The target is a bacterial NIPSNAP domain-containing protein, or possibly one domain of it, with this sequence: MKTYELRTYWLSTPEAAQAYVDTHWPRHIPSLSKFGITTRGIWLAAATEYDPSNRVVALVSYADGIDPAAASADFMGSADFREDMAGFSPADILRVEAVALEPAAASPLA
The binder is a nanobody of 124 residues, and its starting sequence is: QVQLVESVGGLVQPGDSLRLSCAASGPISFILSMAWFRQVPGKEREFVSHIFLWELTYYADSVEGRFTISRDSAKRTVYLQMNTLAPEDTAAYYCAAGNEKPERYYRPESYDSWGQGTLVTVSS

Predicted structure:
């Protein structure tokens, strides 16, 4: 049974959000796999009049028996992470939220 | 639910150096911000230093040039290297952590988790 995690990243500008989803997350996909973290989807959230924020949404899963906090920490401390983020300013990441998810019995992702 | 544990502080002489560490444990997937604050009895907690993500750092004016914050993300640990210590640096030092870049990084309210504190005494 896999543990899932929905991540929302708030970026400072539309350009930063676009770069994050188009350049840096595609680099993260193979890098994360080395740590037992599988990317299930990445999205650019639609900005509206009521919510103009620049957000990238990602869904990941953790392999069975992996501690999500430890795996994420190992990734963020890795050379792969630093290489993935080359050319991206850390000041452009304003906030990250993560929600742990357990698949429902009928869920296509289980 | 994130637990923060500071290293043992100490009693030192003026001009000495001391390195503090703070290790995070628990189920949280992200620790984006880590910070050090300090408190003298009878006063509010005072901002010392902040690190966001892999290298964006900030310092209180009173410690800039003397103190250095760093982190090891894989160990979920933040460090405070304190050089050229003076009696005015005597305080309880607290580690703090959060999962967002706080708009006001110098304010304690910007952080979700706190250590229990460790005493640093610089003799006069």
């Amino acid at each position: 049974m896999k543990t899932y995690e929905l991540r929302t990243y708030w970026l400072s500008t539309p350009e930063a959000a676009q770069a994050y989803v188009d350049t840096h997350w595609p680099r993260h996909i193979p890098s994360l796999s080395k740590f037992g973290i599988t990317t299930r989807g990445i999205w650019l959230a639609a900005a509206t009049e009521y919510d103009p924020s620049n957000r990238v949404v990602a869904l990941v899963s953790y392999a069975d028996g992996i501690d999500p906090a430890a795996a994420s920490a190992d990734f963020m401390g890795s050379a792969d992470f630093r290489e993935d983020m080359a050319g991206f300013s850390p000041a452009d990441i304003l906030r990250v939220e993560a929600v742990a998810l357990e698949p429902a019995a009928a869920s296509p992702l289980a | 639910q994130v637990q923060l544990v500071e290293s043992v502080g100490g009693l030192v002489q003026p001009g000495d150096s001391l390195r503090l560490s703070c290790a995070a444990s628990g189920p949280i997937s992200f620790i984006l911000s880590m910070a050090w604050f300090r408190q003298v009895p009878g006063k509010e907690r005072e901002f010392v230093s902040h690190i966001f993500l892999w290298e964006l750092t900030y310092y209180a004016d009173s410690v800039e040039g003397r103190f250095t914050i760093s982190r090891d993300s894989a160990k979920r640990t933040v460090y405070l290297q304190m050089n050229t210590l003076a009696p005015e640096d005597t305080a309880a030092y607290y580690c703090a952590a959060g999962n967002e870049k706080p708009e006001r990084y110098y304010r304690p309210e910007s952080y979700d988790s706190w250590g229990q504190g460790t005493l640093v005494t610089v003799s006069s």

Residues are counted straight along each chain as shown, not by an antibody numbering scheme. Everything below, structures and effects on binding alike, is computed by a structural model; it is plausible, but no experiment has checked it.

The site on the target joins strands to helical segments. The strands supply E5, R7, Y9, Y62, L94, R95, V96 and A98; the helices supply P68, A69, S72, A73, M76, F81, P90 and A91; I93 sits in a loop. Much of this surface is nonpolar, with charge at E5, R7 and R95. In the starting nanobody, CDR1 lies over the strands: S29 hydrogen-bonds to E5, F30 covers R7, M76, V96 and A98, and L32 rests on R95 and V96. CDR2 faces the helices and the loop: F52 meets I93, L53 meets P90 and I93, W54 spreads over F81, R82, M85 and P90, and L56 touches A91. In CDR3, E100 sits against R95, while K101 contacts L94 and pairs with it backbone to backbone. Two framework residues, S73 and R76, add contacts to M76 and A73.

The first mutation is G26K, at the start of CDR1. If the starting binder is edited by G26K, it is predicted to bind the target less strongly, so the template is unchanged. G26 only grazes the target's A69, and the model finds no reliable placement for K26. A likely reason is that a long, charged side chain arrives where glycine has none, next to a small nonpolar residue.

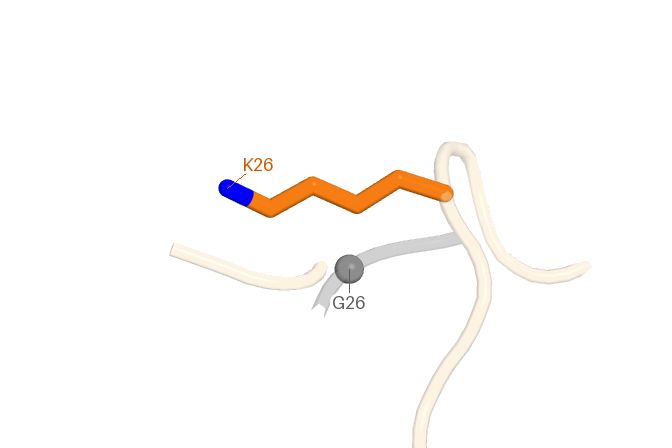
G26K in close-up, with the old side chain in gray and the new one in orange; no target residue is close enough to be drawn. In every panel, a dashed line is a polar contact in that particular model; the text goes by what most predictions agree on, which may be fewer bonds.

The next mutant carries E100V, in CDR3. E100V, applied to the template, yields a looser binder of the target by prediction, and it is not carried forward. E100 lies against the target's R95, a contact between opposite charges. V100 is not placed with confidence, so its new contacts can't be read, but valine has no charge to offer an arginine, which probably accounts for the loss.

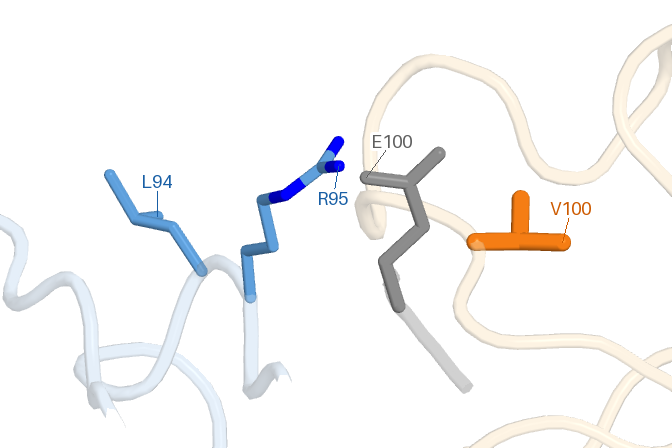
E100V in close-up, with L94 and R95 of the target.

L32F changes a CDR1 residue that touches R95 and V96 on the target strands. The L32F mutant is expected to bind the target less avidly than the template, which therefore stays as it is. The pose of F32 is uncertain. Phenylalanine is also nonpolar, so the problem may be size: the bulkier ring perhaps fits poorly where leucine sits.

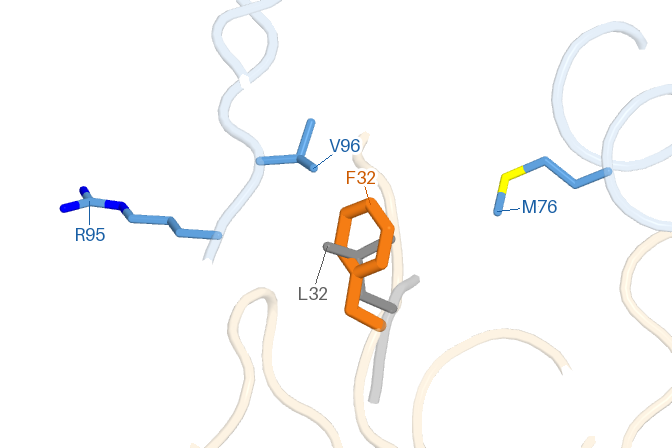
L32F in close-up, with M76, R95 and V96 of the target.

W54K acts on the tip of CDR2, where the tryptophan covers F81, R82, M85 and P90. Predicted affinity after W54K stands below that of the template, and the mutation is dropped. The model gives K54 no dependable position. The simplest inference is that lysine can't replace the broad aromatic surface that tryptophan lays over this largely nonpolar patch.

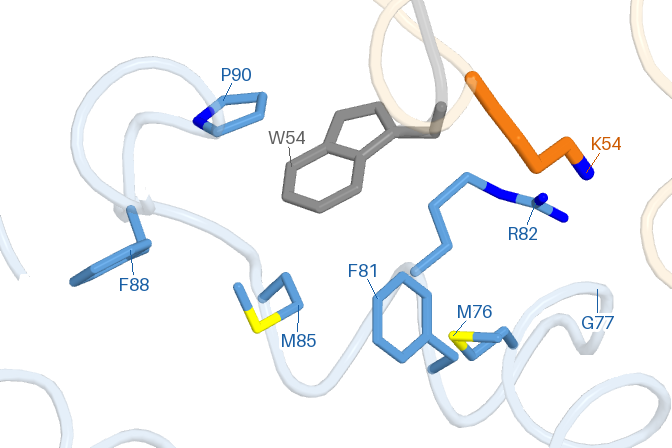
W54K in close-up, with M76, G77, F81, R82, M85, F88 and P90 of the target.

S29T is a small change in CDR1, adding one methyl group to the residue that hydrogen-bonds to E5. S29T is worth a look, because it is predicted to improve binding to the target by a large margin, and it becomes the new template. T29 keeps the hydrogen bond to E5 and now also contacts E5, P68 and S72. The added methyl probably fills space that serine leaves open. Elsewhere, K101 picks up a contact with A91.

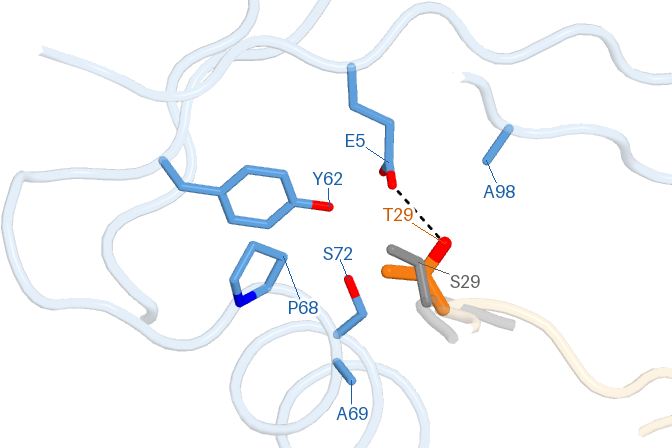
S29T in close-up, with E5, Y62, P68, A69, S72 and A98 of the target.

T29I acts on the same position. If the new template is edited by T29I, the model expects it to bind the target less strongly, and T29 is kept. I29 holds no lasting contact with the target: the hydrogen bond to E5 is gone, and so are the contacts with P68 and S72. Isoleucine has a similar bulk but no hydroxyl, which suggests that the polar group matters here beside the acidic E5.

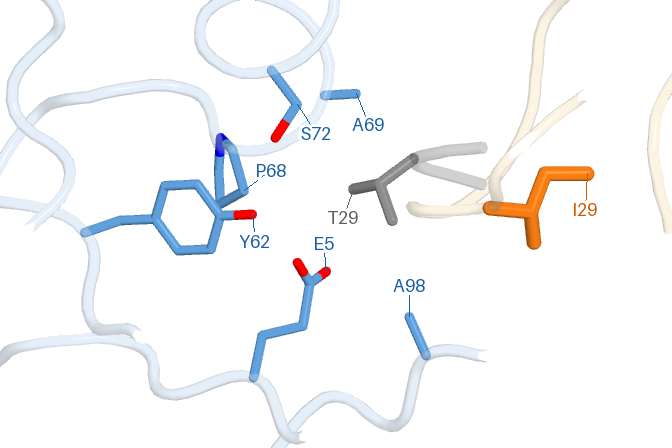
T29I in close-up, with E5, Y62, P68, A69, S72 and A98 of the target.

The next mutant combines three mutations, T29K/F30Y/L53M, two in CDR1 and one in CDR2. T29K/F30Y/L53M, applied to the template, is predicted to yield a much looser binder of the target, and none of the three is kept. T29 bonds to E5, F30 covers R7, M76, V96 and A98, and L53 touches P90 and I93; none of the replacements is placed reliably. All three contacts are put at risk together, so the loss can't be assigned to any one mutation.

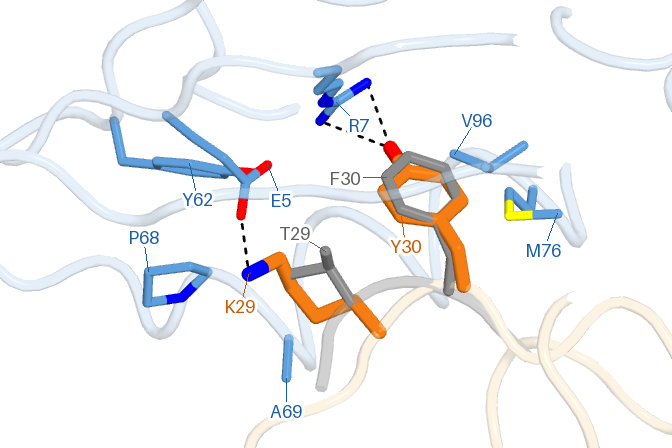
T29K and F30Y in close-up, with E5, R7, Y62, P68, A69, M76 and V96 of the target.

F52N swaps an aromatic CDR2 residue that meets I93 for a small polar one. The F52N mutant should, by prediction, bind the target less avidly than the template, which stands. N52 makes only slight contact with P90 and I93. Its neighbors shift too: L53 leaves P90 and I93 for M76, W54 gains I93, and L32 lets go of V96. Asparagine probably gives up nonpolar contact without gaining a hydrogen bond in return.

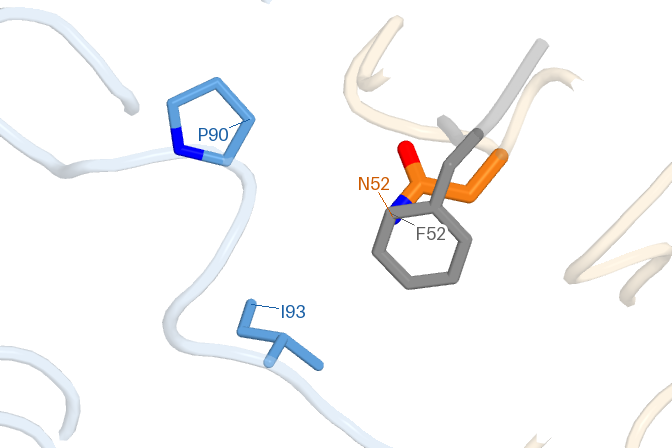
F52N in close-up, with P90 and I93 of the target.

F30Y/W54V/K101V touches all three CDRs at once. Predicted affinity after F30Y/W54V/K101V stands far below that of the template, and the set is discarded. In the template F30 and W54 cover wide nonpolar areas, while K101 contacts A91 and L94 and pairs with L94 through its backbone. The model is unsure where any of the new side chains go. Valine is much smaller than tryptophan, so lost surface at 54 may contribute, but the three effects can't be separated.

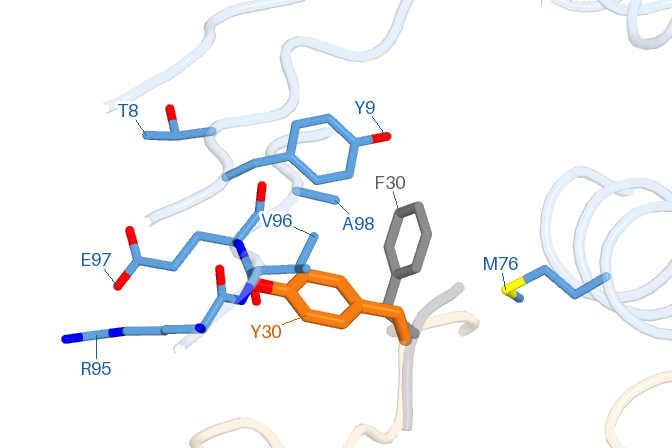
F30Y in close-up, laid onto the earlier design's pose, with T8, Y9, M76, R95, V96, E97 and A98 of the target.

W54D tests an acidic residue at the tip of CDR2, alone. W54D is worth a look, because it is predicted to impair binding to the target severely, and W54 remains in the template. D54 keeps no stable contact with the target, and L53 loses I93. N99 gains a backbone-to-backbone hydrogen bond with V96, which evidently doesn't compensate. As with K54, the likely cost is the missing aromatic surface.

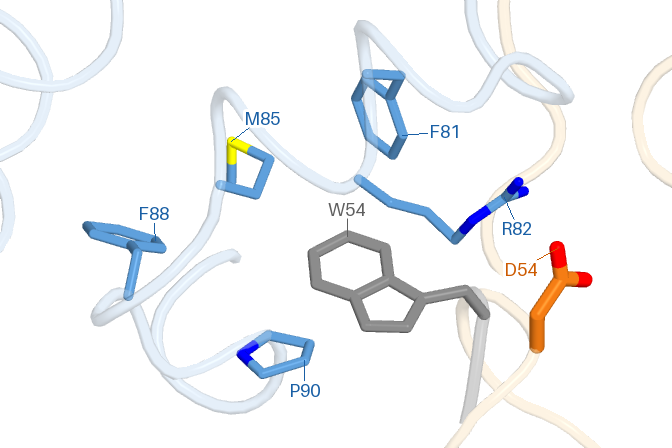
W54D in close-up, with F81, R82, M85, F88 and P90 of the target.

F30I replaces the CDR1 phenylalanine over R7, M76, V96 and A98 with a smaller aliphatic residue. If the template is edited by F30I, it is predicted to bind the target more strongly, and the mutant becomes the template. The contacts don't fully explain this: I30 keeps R7 and V96 but gives up M76 and A98, and F52 leaves I93. N99 does gain the backbone pairing with V96, though that same bond didn't rescue W54D. Perhaps the smaller side chain lets the loops settle better on the strands.

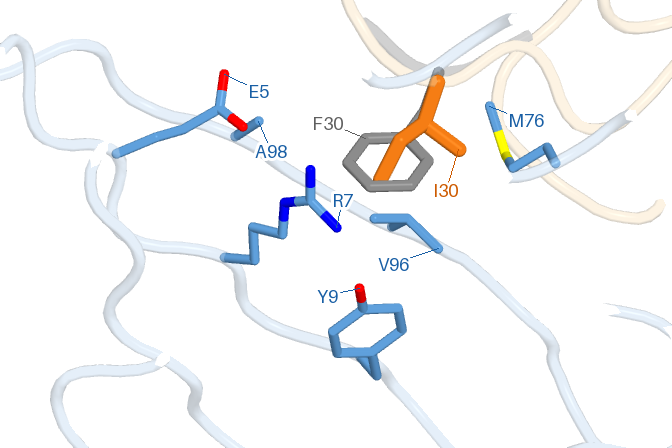
F30I in close-up, with E5, R7, Y9, M76, V96 and A98 of the target.

F52Y/L56E/N99S changes two CDR2 positions and one in CDR3. F52Y/L56E/N99S, applied to the template, yields a far looser binder in the model's estimate, and it goes no further. Y52 exchanges a contact with P90 for a hydrogen bond to the backbone of I93. L56, which sits on P90 and A91, becomes a glutamate that just grazes A91. S99 keeps the backbone pairing with V96. A charged residue against nonpolar P90 and A91 is a plausible culprit, but nothing here isolates it.

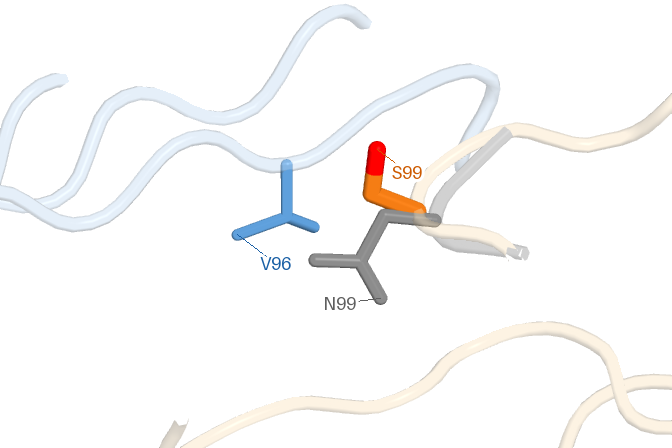
N99S in close-up, with V96 of the target.

K101W alters the CDR3 lysine, whose side chain in this template hydrogen-bonds to the backbone of A91. The K101W mutant is predicted to bind the target less avidly than the template, so K101 stays. W101 still contacts A91 and L94 and still pairs with L94 through its backbone, but the side-chain bond to A91 is lost, and L53 loses I93. The missing polar bond is the likeliest reason, since the nonpolar contacts at 101 persist.

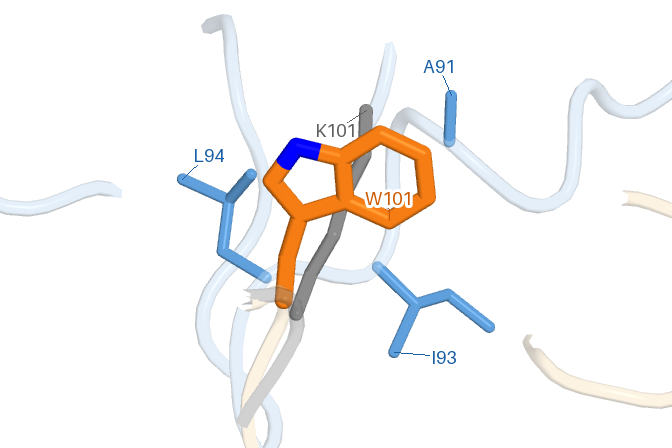
K101W in close-up, with A91, I93 and L94 of the target.

L53Y enlarges a CDR2 residue that touches P90 and I93. Predicted affinity after L53Y stands below that of the template, which is retained. Y53 keeps both contacts and adds F81, so the contacts alone don't explain the loss.

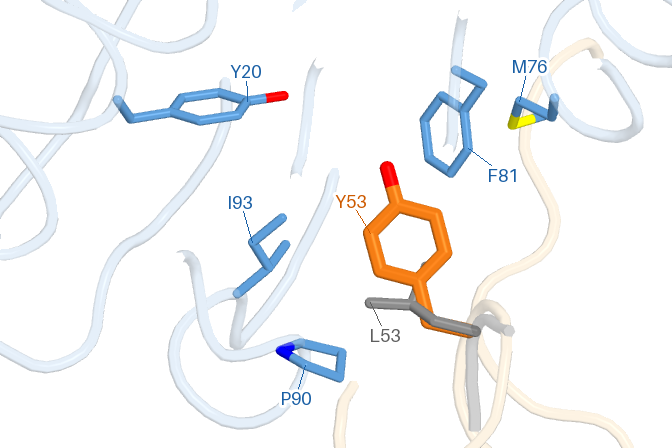
L53Y in close-up, with Y20, M76, F81, P90 and I93 of the target.

F52H/L53W/W54E rewrites three neighbors in CDR2. F52H/L53W/W54E is worth a look, because it is predicted to improve binding to the target, and it becomes the template. The H52 side chain hydrogen-bonds to the backbone of P90 and I93. W53 covers F81, P90 and I93. E54 has no settled contact, and L56 lets go of P90. One reading is that W53 takes over some of the aromatic cover lost at 54, but the three mutations are tested only together.

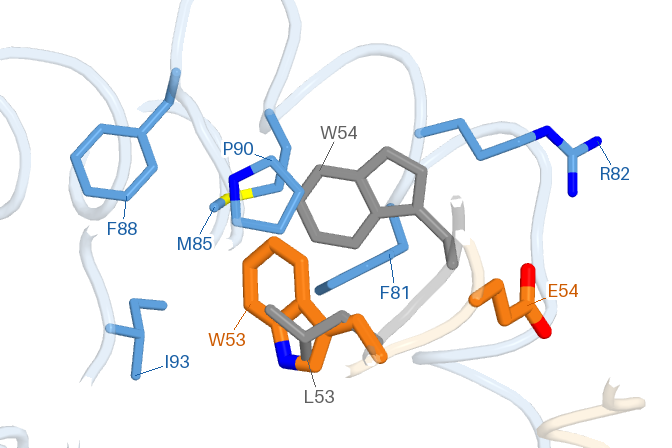
L53W and W54E in close-up, with F81, R82, M85, F88, P90 and I93 of the target.

H52Y/W53Y/E100Q revisits two of those positions and the CDR3 glutamate, which in this template forms a salt bridge with R95. If the template is edited by H52Y/W53Y/E100Q, it is expected to bind the target less strongly, and the set is rejected. Y52 bonds to the backbone of I93 only, though it touches P90 and A91. Y53 trades I93 for M76. Q100 still contacts R95, but being uncharged it can't keep the salt bridge. That loss fits the result of E100V, though the shares remain unknown.

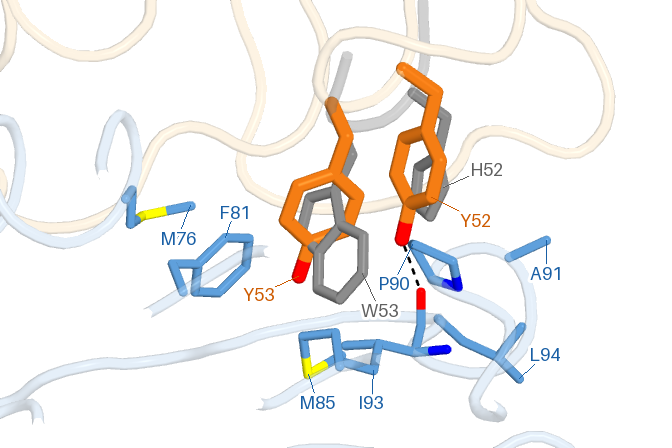
H52Y and W53Y in close-up, with M76, F81, M85, P90, A91, I93 and L94 of the target.

The best design overall is thus the starting nanobody with S29T/F30I/F52H/L53W/W54E, predicted to bind far more strongly than the start: QVQLVESVGGLVQPGDSLRLSCAASGPITIILSMAWFRQVPGKEREFVSHIHWEELTYYADSVEGRFTISRDSAKRTVYLQMNTLAPEDTAAYYCAAGNEKPERYYRPESYDSWGQGTLVTVSS

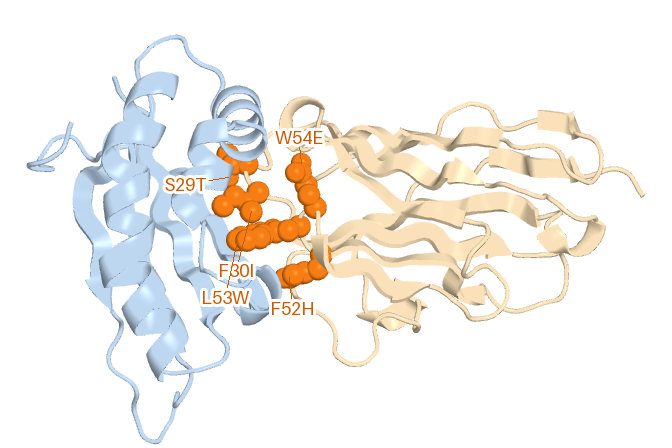
The whole final complex, with the target in pale blue, the binder in pale orange, and the side chains that differ from the start as orange spheres.

Taken together, the predictions favor a binder that meets this target's polar points precisely and covers the nonpolar surface between them. Position 29 wants a small side chain with a hydroxyl, threonine above serine, to bond to E5 and touch P68 and S72; isoleucine loses that bond. Position 30 favors isoleucine over phenylalanine against R7 and V96, while tyrosine appears only in sets that do badly. Leucine suits position 32 better than phenylalanine. Position 100 wants a negative charge facing R95, and position 101 a lysine that reaches the backbone of A91.

In CDR2, the predictions favor aromatic cover over F81 and P90, from W54 in the earlier templates or from W53 beside H52 and E54 in the last. That trio is best treated as a unit: an acidic residue at 54 fares very badly when W54D is made alone, and tyrosine at 53 doesn't help. At 52, a side chain that bonds to the backbone of P90 and I93 looks useful, whereas asparagine is a poor choice. What to avoid is a long charged chain at 26, the loss of charge at 100 and, more tentatively, a charge at 56 against P90 and A91.